Researcher: The target is the protein TusB, and the binder is an antibody Fv. What is the site like?

Modeller: It spans helices, strands and loops, mixing exposed backbone with hydrophobic and charged side chains. All structures and binding changes here are computed predictions, not laboratory measurements.

Researcher: The target sequence is: MTAIQTLHILNKSPDHPRATRCLEMVAEEDCLLLIGGGVLLLATDNLPGISRVFALTQDLDARGLANLAGNVSAVDYAEMVSLSVQAQRVISW

The starting heavy chain (HC) and light chain (LC) are: VH: QVQLVQSGAEVKKPGASVKVSCKAFGYTNTFYRIHWVRQAPGQGLEWVGWIDMFSDRTNYAQKFQGRVTMTRDTSISTAYMELSRLRSDDTAVYYCARQKGGHSQLDIWGQGTMVTVSS VL: DIQMTQSPSSVSASVGDRVTIACRASESVNKFLNWYQQRPGKAPQLLIYAASKLFSGVPSRFSGSGSGTDFTLTINSLQPEDFATYYCQQNRGVRWTFGGGTKLEIK

Computed backbone of the complex, before any changes:
Amino acid sequence: MTAIQTLHILNKSPDHPRATRCLEMVAEEDCLLLIGGGVLLLATDNLPGISRVFALTQDLDARGLANLAGNVSAVDYAEMVSLSVQAQRVISW
Amino acid sequence: QVQLVQSGAEVKKPGASVKVSCKAFGYTNTFYRIHWVRQAPGQGLEWVGWIDMFSDRTNYAQKFQGRVTMTRDTSISTAYMELSRLRSDDTAVYYCARQKGGHSQLDIWGQGTMVTVSS
Amino acid sequence: DIQMTQSPSSVSASVGDRVTIACRASESVNKFLNWYQQRPGKAPQLLIYAASKLFSGVPSRFSGSGSGTDFTLTINSLQPEDFATYYCQQNRGVRWTFGGGTKLEIK
């Protein structure tokens, strides 16, 4: 039995329509994993709340966001794979 | 219900170390961080750091770098904080508190552990 | 690290009053700002998260507002049980910081 119902993986920047759609679909029991341009959501007002949020360390570092990622769990690639294996369902956006 | 239970009060001499435990009940997965927050008598809350129960990563406040070590044993759902080279101004109540993975807040707090450092 | 400054350090008020507590961050924390209540001799308890969201079981007389650097906690009809110290806390940065606290005393 997994601890995660749905893992939503988002690689789109905040202004992309898929990013908006993703945030609308994340339920309280789900997890959101930010990768690529998706980590820019940390610079917006859209993330604080009730969903579990993870971010890929490489992408945070590449964009200078590591110092402002206090409310997300930073993960490496191996940990991202571990999250994916533990989720009942994975949706890429 | 989810509950964090901490080890009992400690009295230590300056220069010693202390290790405080925090056991989680009613929450068996590892998708959370345990934060440690201390409060000297009559003073405010001071963040010491966190350990991620999922990844085993840690992050410490600058003033505790080199003196604090946080560890965990996931088989018994327990986090530990060890503070070395104790000084009298380390006298405080040490709380553990849970941050559910990806959440932004400390929703469950332990009862606190009084650590007294006196000669 | 992001510094959090609370004002006032203490406030005295009567039951039924409206009380406002301020919290200021040294740089923008967006809405990554929480409020905790600590009654004497007790562990802190979460009141407000994400600047304005009420934690489960918290009375509606509590509200939070603000974004960026300036935040407020408001208690609209102070009750005797609201005697406590209140702390803001930012979680925008990788290292979390608390405000210095505001002690609320009931006249």

Numbering runs sequentially along each chain, and the start is the current lead. What do HC Phe54→Asp and LC Asn91→Ser do?

Modeller: Predicted binding is weaker. HC Phe54 originally rests against target Glu79, while LC Asn91 shares a backbone hydrogen bond with target Asn71. The variant has no reliable pose, so repulsion between aspartate and Glu79 is only a possibility.

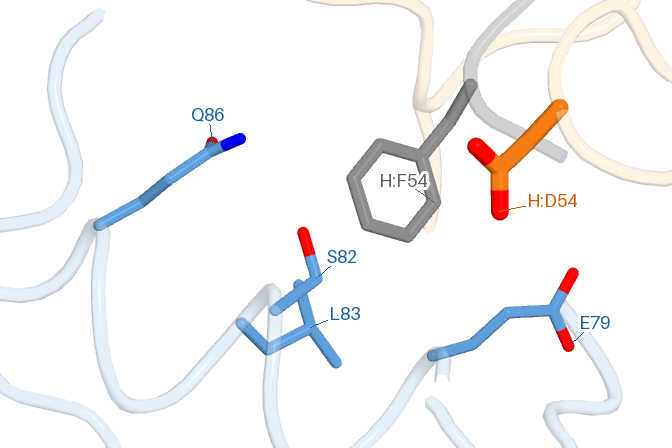
HC Phe54→Asp, with the old side chain gray, the new one orange, and target Glu79, Ser82, Leu83 and Gln86 blue. Each close-up shows one of several predicted models, with close polar atoms joined by dashes; the text counts only contacts that most of the models share.

Researcher: And LC Phe32→Val?

Modeller: The modelled interaction gets weaker. The phenylalanine lies against target Asn71. Valine may be too short to reach it, though this design cannot be placed with confidence.

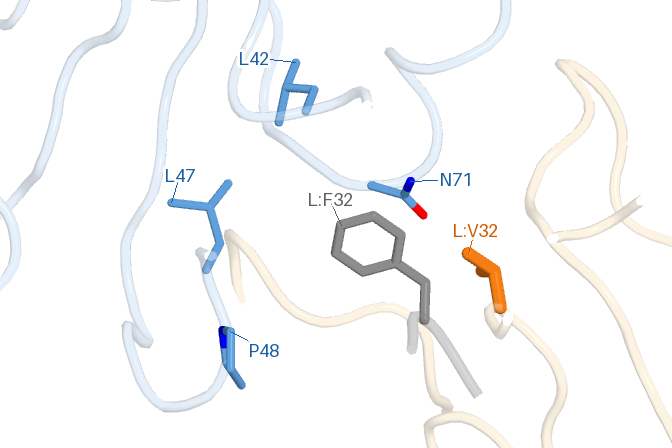
LC Phe32→Val with target Leu42, Leu47, Pro48 and Asn71.

Researcher: What about HC Asp52→Gln with LC Arg92→Val?

Modeller: This design is less likely to bind, by the model. HC Asp52 has no consistent contact, but LC Arg92 hydrogen-bonds to the backbone of target Leu42 and Gly70 and leans on Leu68. Losing its reach may matter, but the mutations come together and the new pose is uncertain.

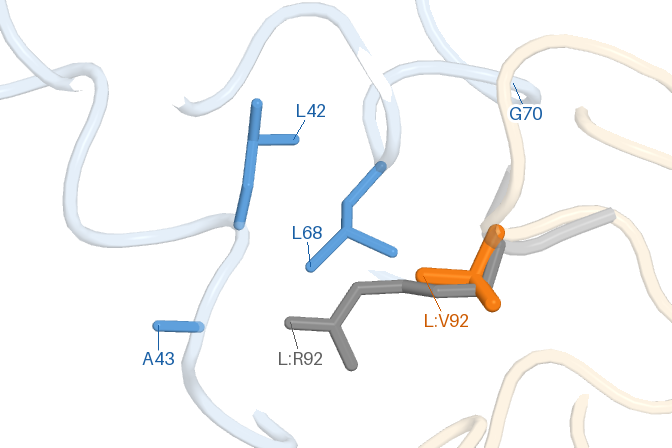
LC Arg92→Val, overlaid on the earlier pose, with target Leu42, Leu68 and Gly70.

Researcher: Then HC Ser55→Asp with LC Arg92→Leu?

Modeller: The modelled interface deteriorates, and no dependable pose emerges. Leucine lacks arginine's side-chain hydrogen-bond donors, and aspartate puts negative charge where serine grazes target Glu79. Either could contribute.

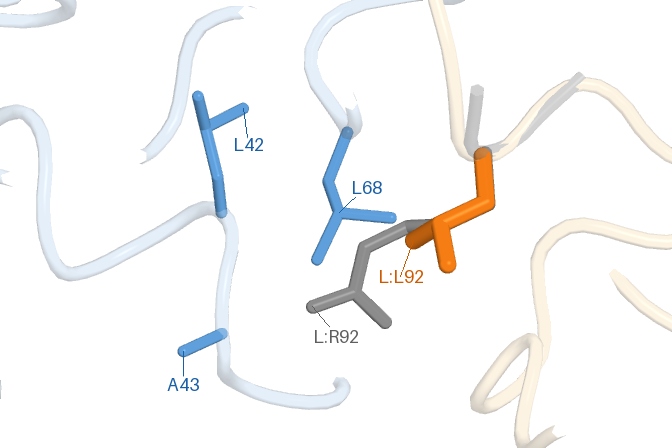
LC Arg92→Leu, overlaid on the earlier pose, with target Leu42, Ala43 and Leu68.

Researcher: How do HC Arg57→Gly and HC Ser104→Phe fare?

Modeller: They weaken predicted binding. Glycine removes the side chain that forms salt bridges with target Asp76 and Glu79 and bonds to Ala74's backbone. Phenylalanine might also crowd target Asn71, where the serine sits, but there is no trustworthy pose to check.

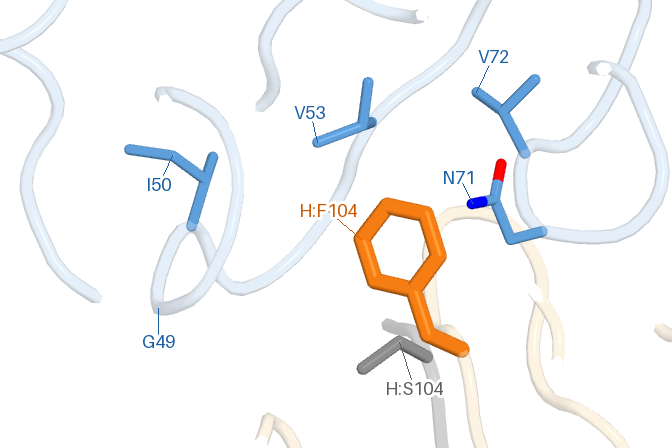
HC Ser104→Phe with target Gly49, Ile50, Val53, Asn71 and Val72.

Researcher: What does HC Ser55→Arg do alone?

Modeller: Predicted binding is weaker. Serine only brushes target Glu79, and arginine might seem a natural partner for that acid. The variant's placement is unresolved, however, and the contacts do not explain the loss.

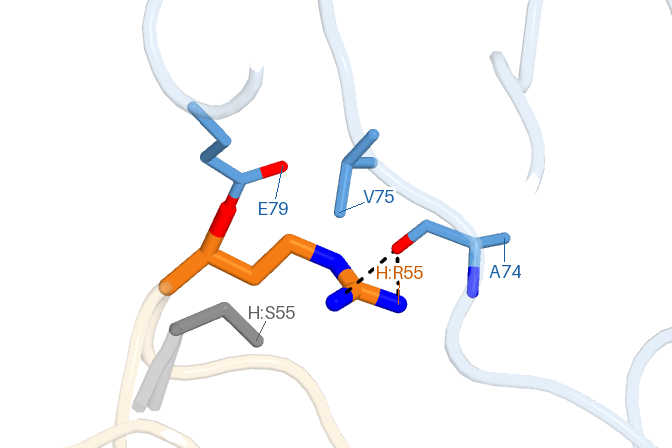
HC Ser55→Arg with target Ala74, Val75 and Glu79.

Researcher: And HC Phe54→His?

Modeller: By the model, it is less likely to bind. The smaller, more polar ring may replace phenylalanine's packing against target Glu79 poorly, though its position is uncertain. That would also fit the aspartate design.

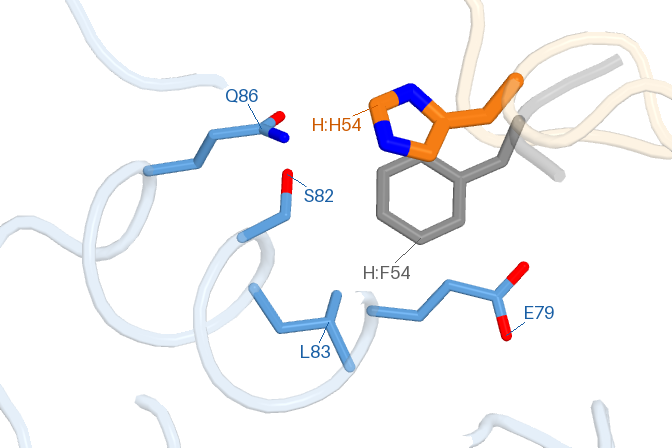
HC Phe54→His, overlaid on the earlier pose, with target Glu79, Ser82, Leu83 and Gln86.

Researcher: What about HC Phe31→Tyr with LC Tyr49→His?

Modeller: The modelled interaction weakens. HC Phe31 meets hydrophobic target Leu83, where a hydroxyl could be costly to bury. LC Tyr49, in the framework, has no stable target contact but could act indirectly. No reliable pose separates these possibilities.

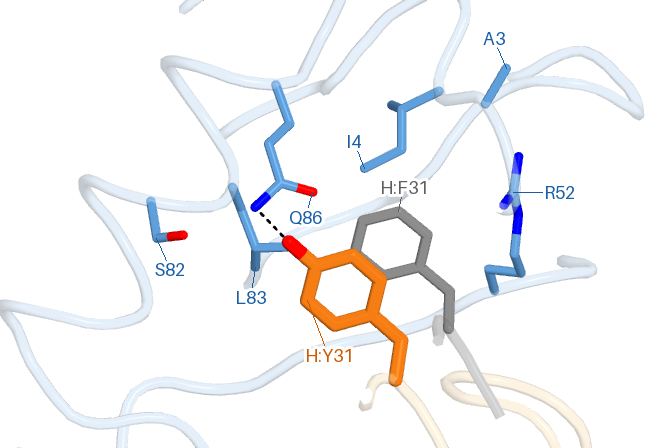
HC Phe31→Tyr with target Ile4, Arg52, Leu83 and Gln86.

Researcher: How does HC His103→Thr compare?

Modeller: Predicted binding is about the same, so the current lead stays. Packing against target Arg52 gives way to a faint contact with Asn71. Hydrogen bonds from LC Asn91 to target Asn71 and LC Arg92 to target Leu42 also disappear, so the contacts alone do not explain the tolerance.

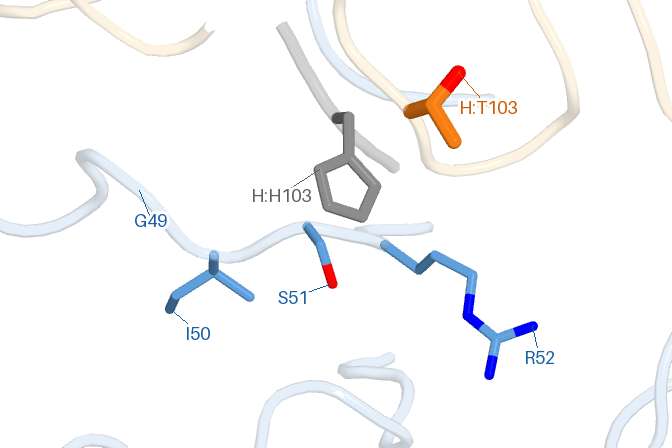
HC His103→Thr with target Gly49, Ile50, Ser51 and Arg52.

Researcher: And LC Phe32→Gln?

Modeller: The modelled interaction is essentially unchanged, and the mutation is not kept. Glutamine hydrogen-bonds to target Asn71 in place of the ring's packing. Taken with valine, this suggests reach matters more than aromaticity.

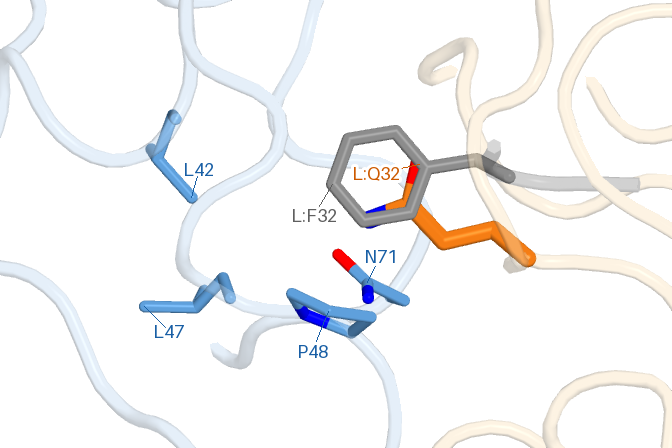
LC Phe32→Gln with target Leu42, Leu47, Pro48 and Asn71.

Researcher: What happens with HC Ser104→Gly?

Modeller: Predicted binding is much stronger, and this becomes the current lead. Glycine only skims target Asn71, against which serine was packed, and the pose shifts. HC Phe31 gains target Cys31 and Arg52, and HC Asn29 reaches target Thr2. Losses include the salt bridge from HC Arg57 to target Asp76 and the backbone bond from HC Gly102 to target Val53. Glycine's small size or flexibility may let the CDR-H3 loop settle differently.

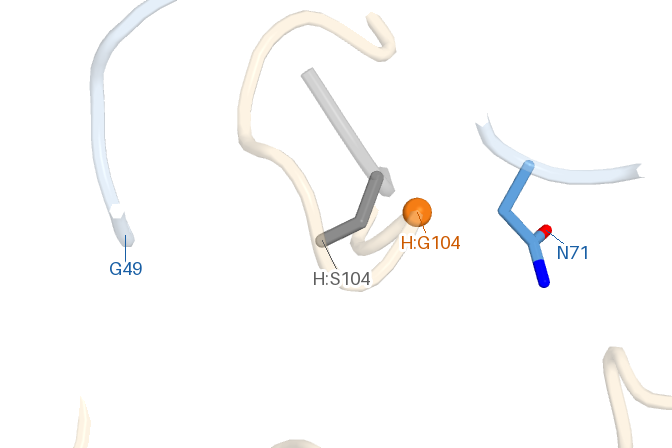
HC Ser104→Gly with target Gly49 and Asn71.

Researcher: From there, what about HC Arg33→His with HC Ser55→Ala?

Modeller: The modelled interface improves, and both are carried forward. HC Arg33 bonds to the backbone of target Gly70 and Val72 but sits near target Arg52, another positive charge. Histidine touches these only lightly, so relief from repulsion may outweigh the lost bonds. Alanine, like serine, makes only glancing contact, and its share is unknown. Meanwhile HC Asp52 trades a salt bridge with target Arg52 for packing against Ser73, and HC Arg57 regains target Asp76.

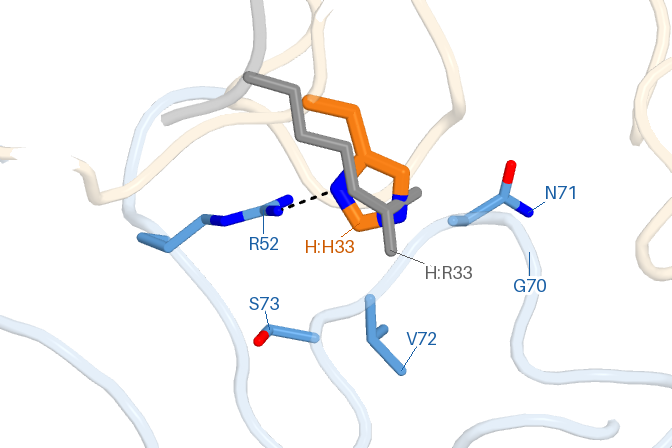
HC Arg33→His with target Arg52, Gly70, Val72 and Ser73.

Researcher: And HC Phe54→Tyr with HC Gly101→Trp?

Modeller: This design is more likely to bind, by the model, and becomes the current lead. Tyrosine retains the ring's contacts with target Phe54, Val75 and Leu83 but stops packing against Glu79. Where glycine made only light contacts, tryptophan covers target Phe54, Asn71, Val72 and Ser73, and neighbouring HC Gly102 gains a backbone bond with target Asn71. The broad indole plausibly adds buried surface, though neither mutation is isolated.

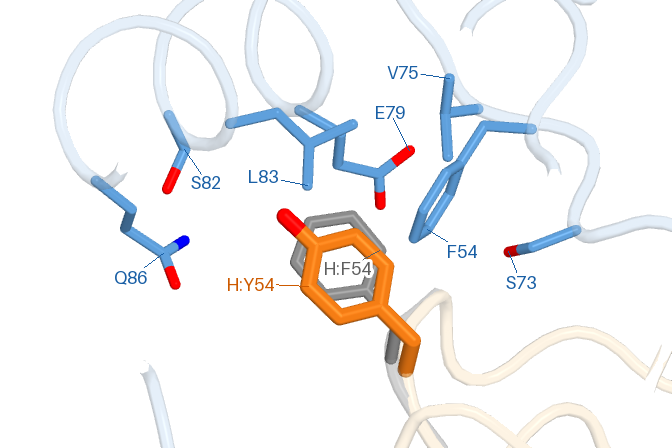
HC Phe54→Tyr with target Phe54, Val75, Glu79 and Leu83.

Researcher: What do HC Asp52→Leu and HC Ala55→Thr do?

Modeller: The modelled interaction gets much weaker, so neither is kept. Leucine loses aspartate's hydrogen bond to target Ser73 and merely grazes Glu79, to which threonine now bonds. The pose shifts, taking HC Phe31 off target Ile4, Arg52 and Phe54. The new contacts apparently cannot compensate.

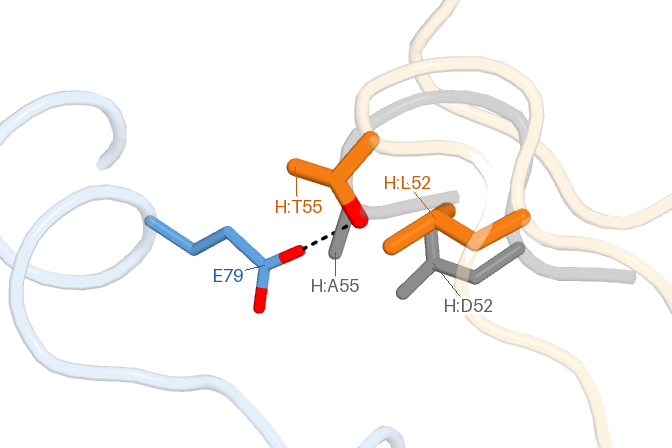
HC Asp52→Leu and HC Ala55→Thr with target Glu79, the old binder overlaid on the new pose.

Researcher: How about HC His33→Tyr with HC Trp101→Tyr?

Modeller: The modelled interface deteriorates sharply. HC Tyr33 presses against target Ser73, whereas histidine hardly engaged the target. HC Tyr101 leaves tryptophan's patch for target Met1 and a hydrogen bond to Glu79. In the shifted pose HC Phe31 again loses packing, suggesting that the aromatic contacts depend on one another.

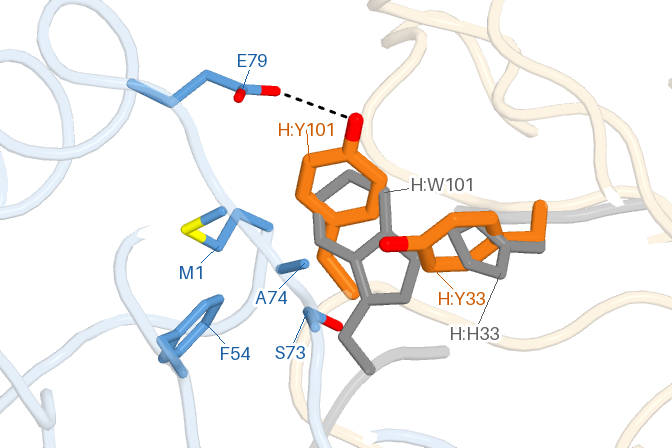
HC His33→Tyr and HC Trp101→Tyr with target Met1, Phe54, Ser73 and Glu79, the old binder overlaid on the new pose.

Researcher: And HC Tyr54→Asp with HC Ala55→Ser?

Modeller: Predicted binding is far weaker. Aspartate forms a salt bridge with target Arg52 but gives up the ring's packing against target Phe54, Val75 and Leu83, while serine loses alanine's faint contacts. Uncovering that hydrophobic patch is a plausible cost, in line with the earlier histidine and aspartate designs at HC position 54.

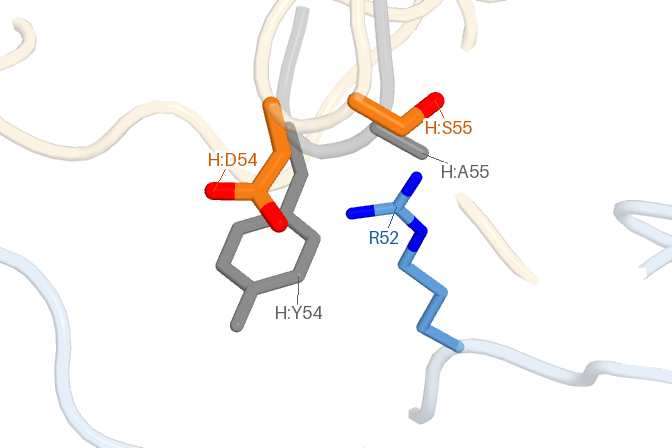
HC Tyr54→Asp and HC Ala55→Ser with target Arg52, the old binder overlaid on the new pose.

Researcher: What does LC Asn30→Tyr change?

Modeller: Predicted binding holds about level, and asparagine stays. Both side chains rest against target Asp45, so the ring seems to add little.

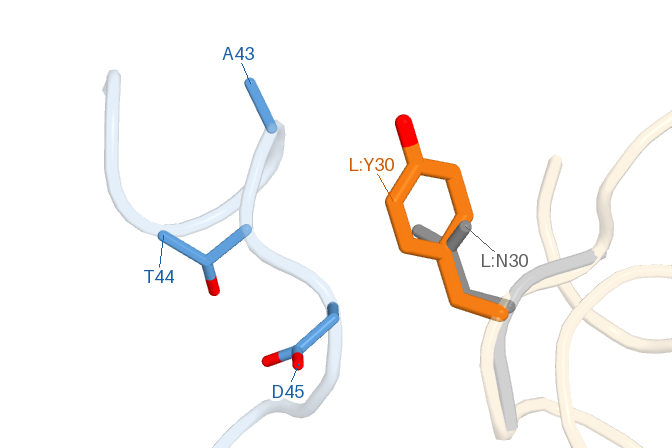
LC Asn30→Tyr with target Ala43, Thr44 and Asp45.

Researcher: And HC Phe31→Gly with LC Phe32→Arg?

Modeller: The design is much less likely to bind, by the model. Glycine removes packing against target Ile4, Cys31, Arg52 and Phe54, and HC Trp101 also loses target Phe54. The arginine exchanges phenylalanine's contact with target Leu47 for Leu68 and a bond to Leu42's backbone. The missing HC ring is a likely cause, but either mutation may contribute.

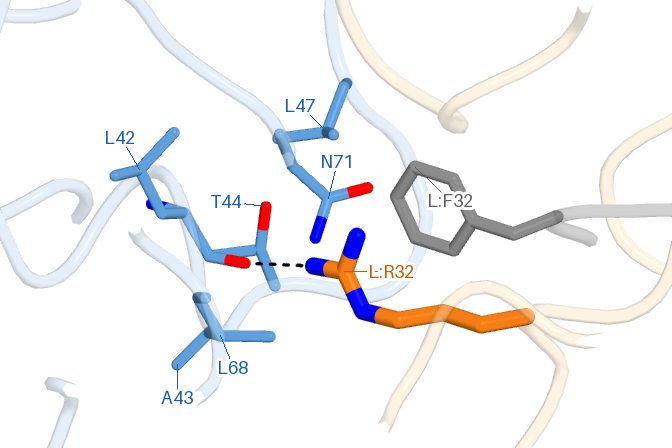
LC Phe32→Arg with target Leu42, Leu47, Leu68 and Asn71.

Researcher: Which design is best overall?

Modeller: The one carrying HC Arg33→His, Phe54→Tyr, Ser55→Ala, Gly101→Trp and Ser104→Gly, with LC unchanged. Its predicted binding is much stronger than the start's, and its interface is modelled with confidence.

Its sequence is: VH: QVQLVQSGAEVKKPGASVKVSCKAFGYTNTFYHIHWVRQAPGQGLEWVGWIDMYADRTNYAQKFQGRVTMTRDTSISTAYMELSRLRSDDTAVYYCARQKWGHGQLDIWGQGTMVTVSS VL: DIQMTQSPSSVSASVGDRVTIACRASESVNKFLNWYQQRPGKAPQLLIYAASKLFSGVPSRFSGSGSGTDFTLTINSLQPEDFATYYCQQNRGVRWTFGGGTKLEIK

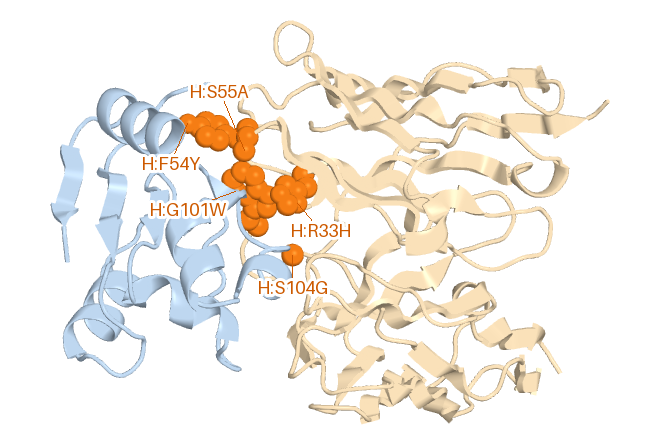
The whole final complex, with the target pale blue, the binder pale orange and side chains that differ from the start as orange spheres.

Researcher: So what does this target want from a binder?

Modeller: The predictions favor large aromatics at HC 31, 54 and 101, gathered around target Phe54, and glycine at HC 104, the only gain traced to a single mutation. Histidine at HC 33 and alanine at HC 55 are favored as a pair.

Polar contacts surround those rings. HC Asp52 bonds to target Ser73, HC Arg57 pairs with target Asp76 and Glu79, and HC Gln99, HC Gly102 and LC Asn91 bond to target Asn71. LC Arg92 reaches target Leu42 and Leu68, while LC Val94 holds the backbone of target Asn67. HC 103 tolerates threonine and LC 32 glutamine in the starting design, and LC 30 tolerates tyrosine in the final one.

The predictions argue against histidine at HC 54, arginine at HC 55 and valine at LC 32. With less certainty, since the mutations come in pairs, they also argue against shrinking the three aromatics, placing arginine at HC 33 beside target Arg52, or replacing HC Asp52, HC Arg57 or LC Arg92. In these models, a new hydrogen bond or salt bridge does not make up for disrupted packing around target Phe54.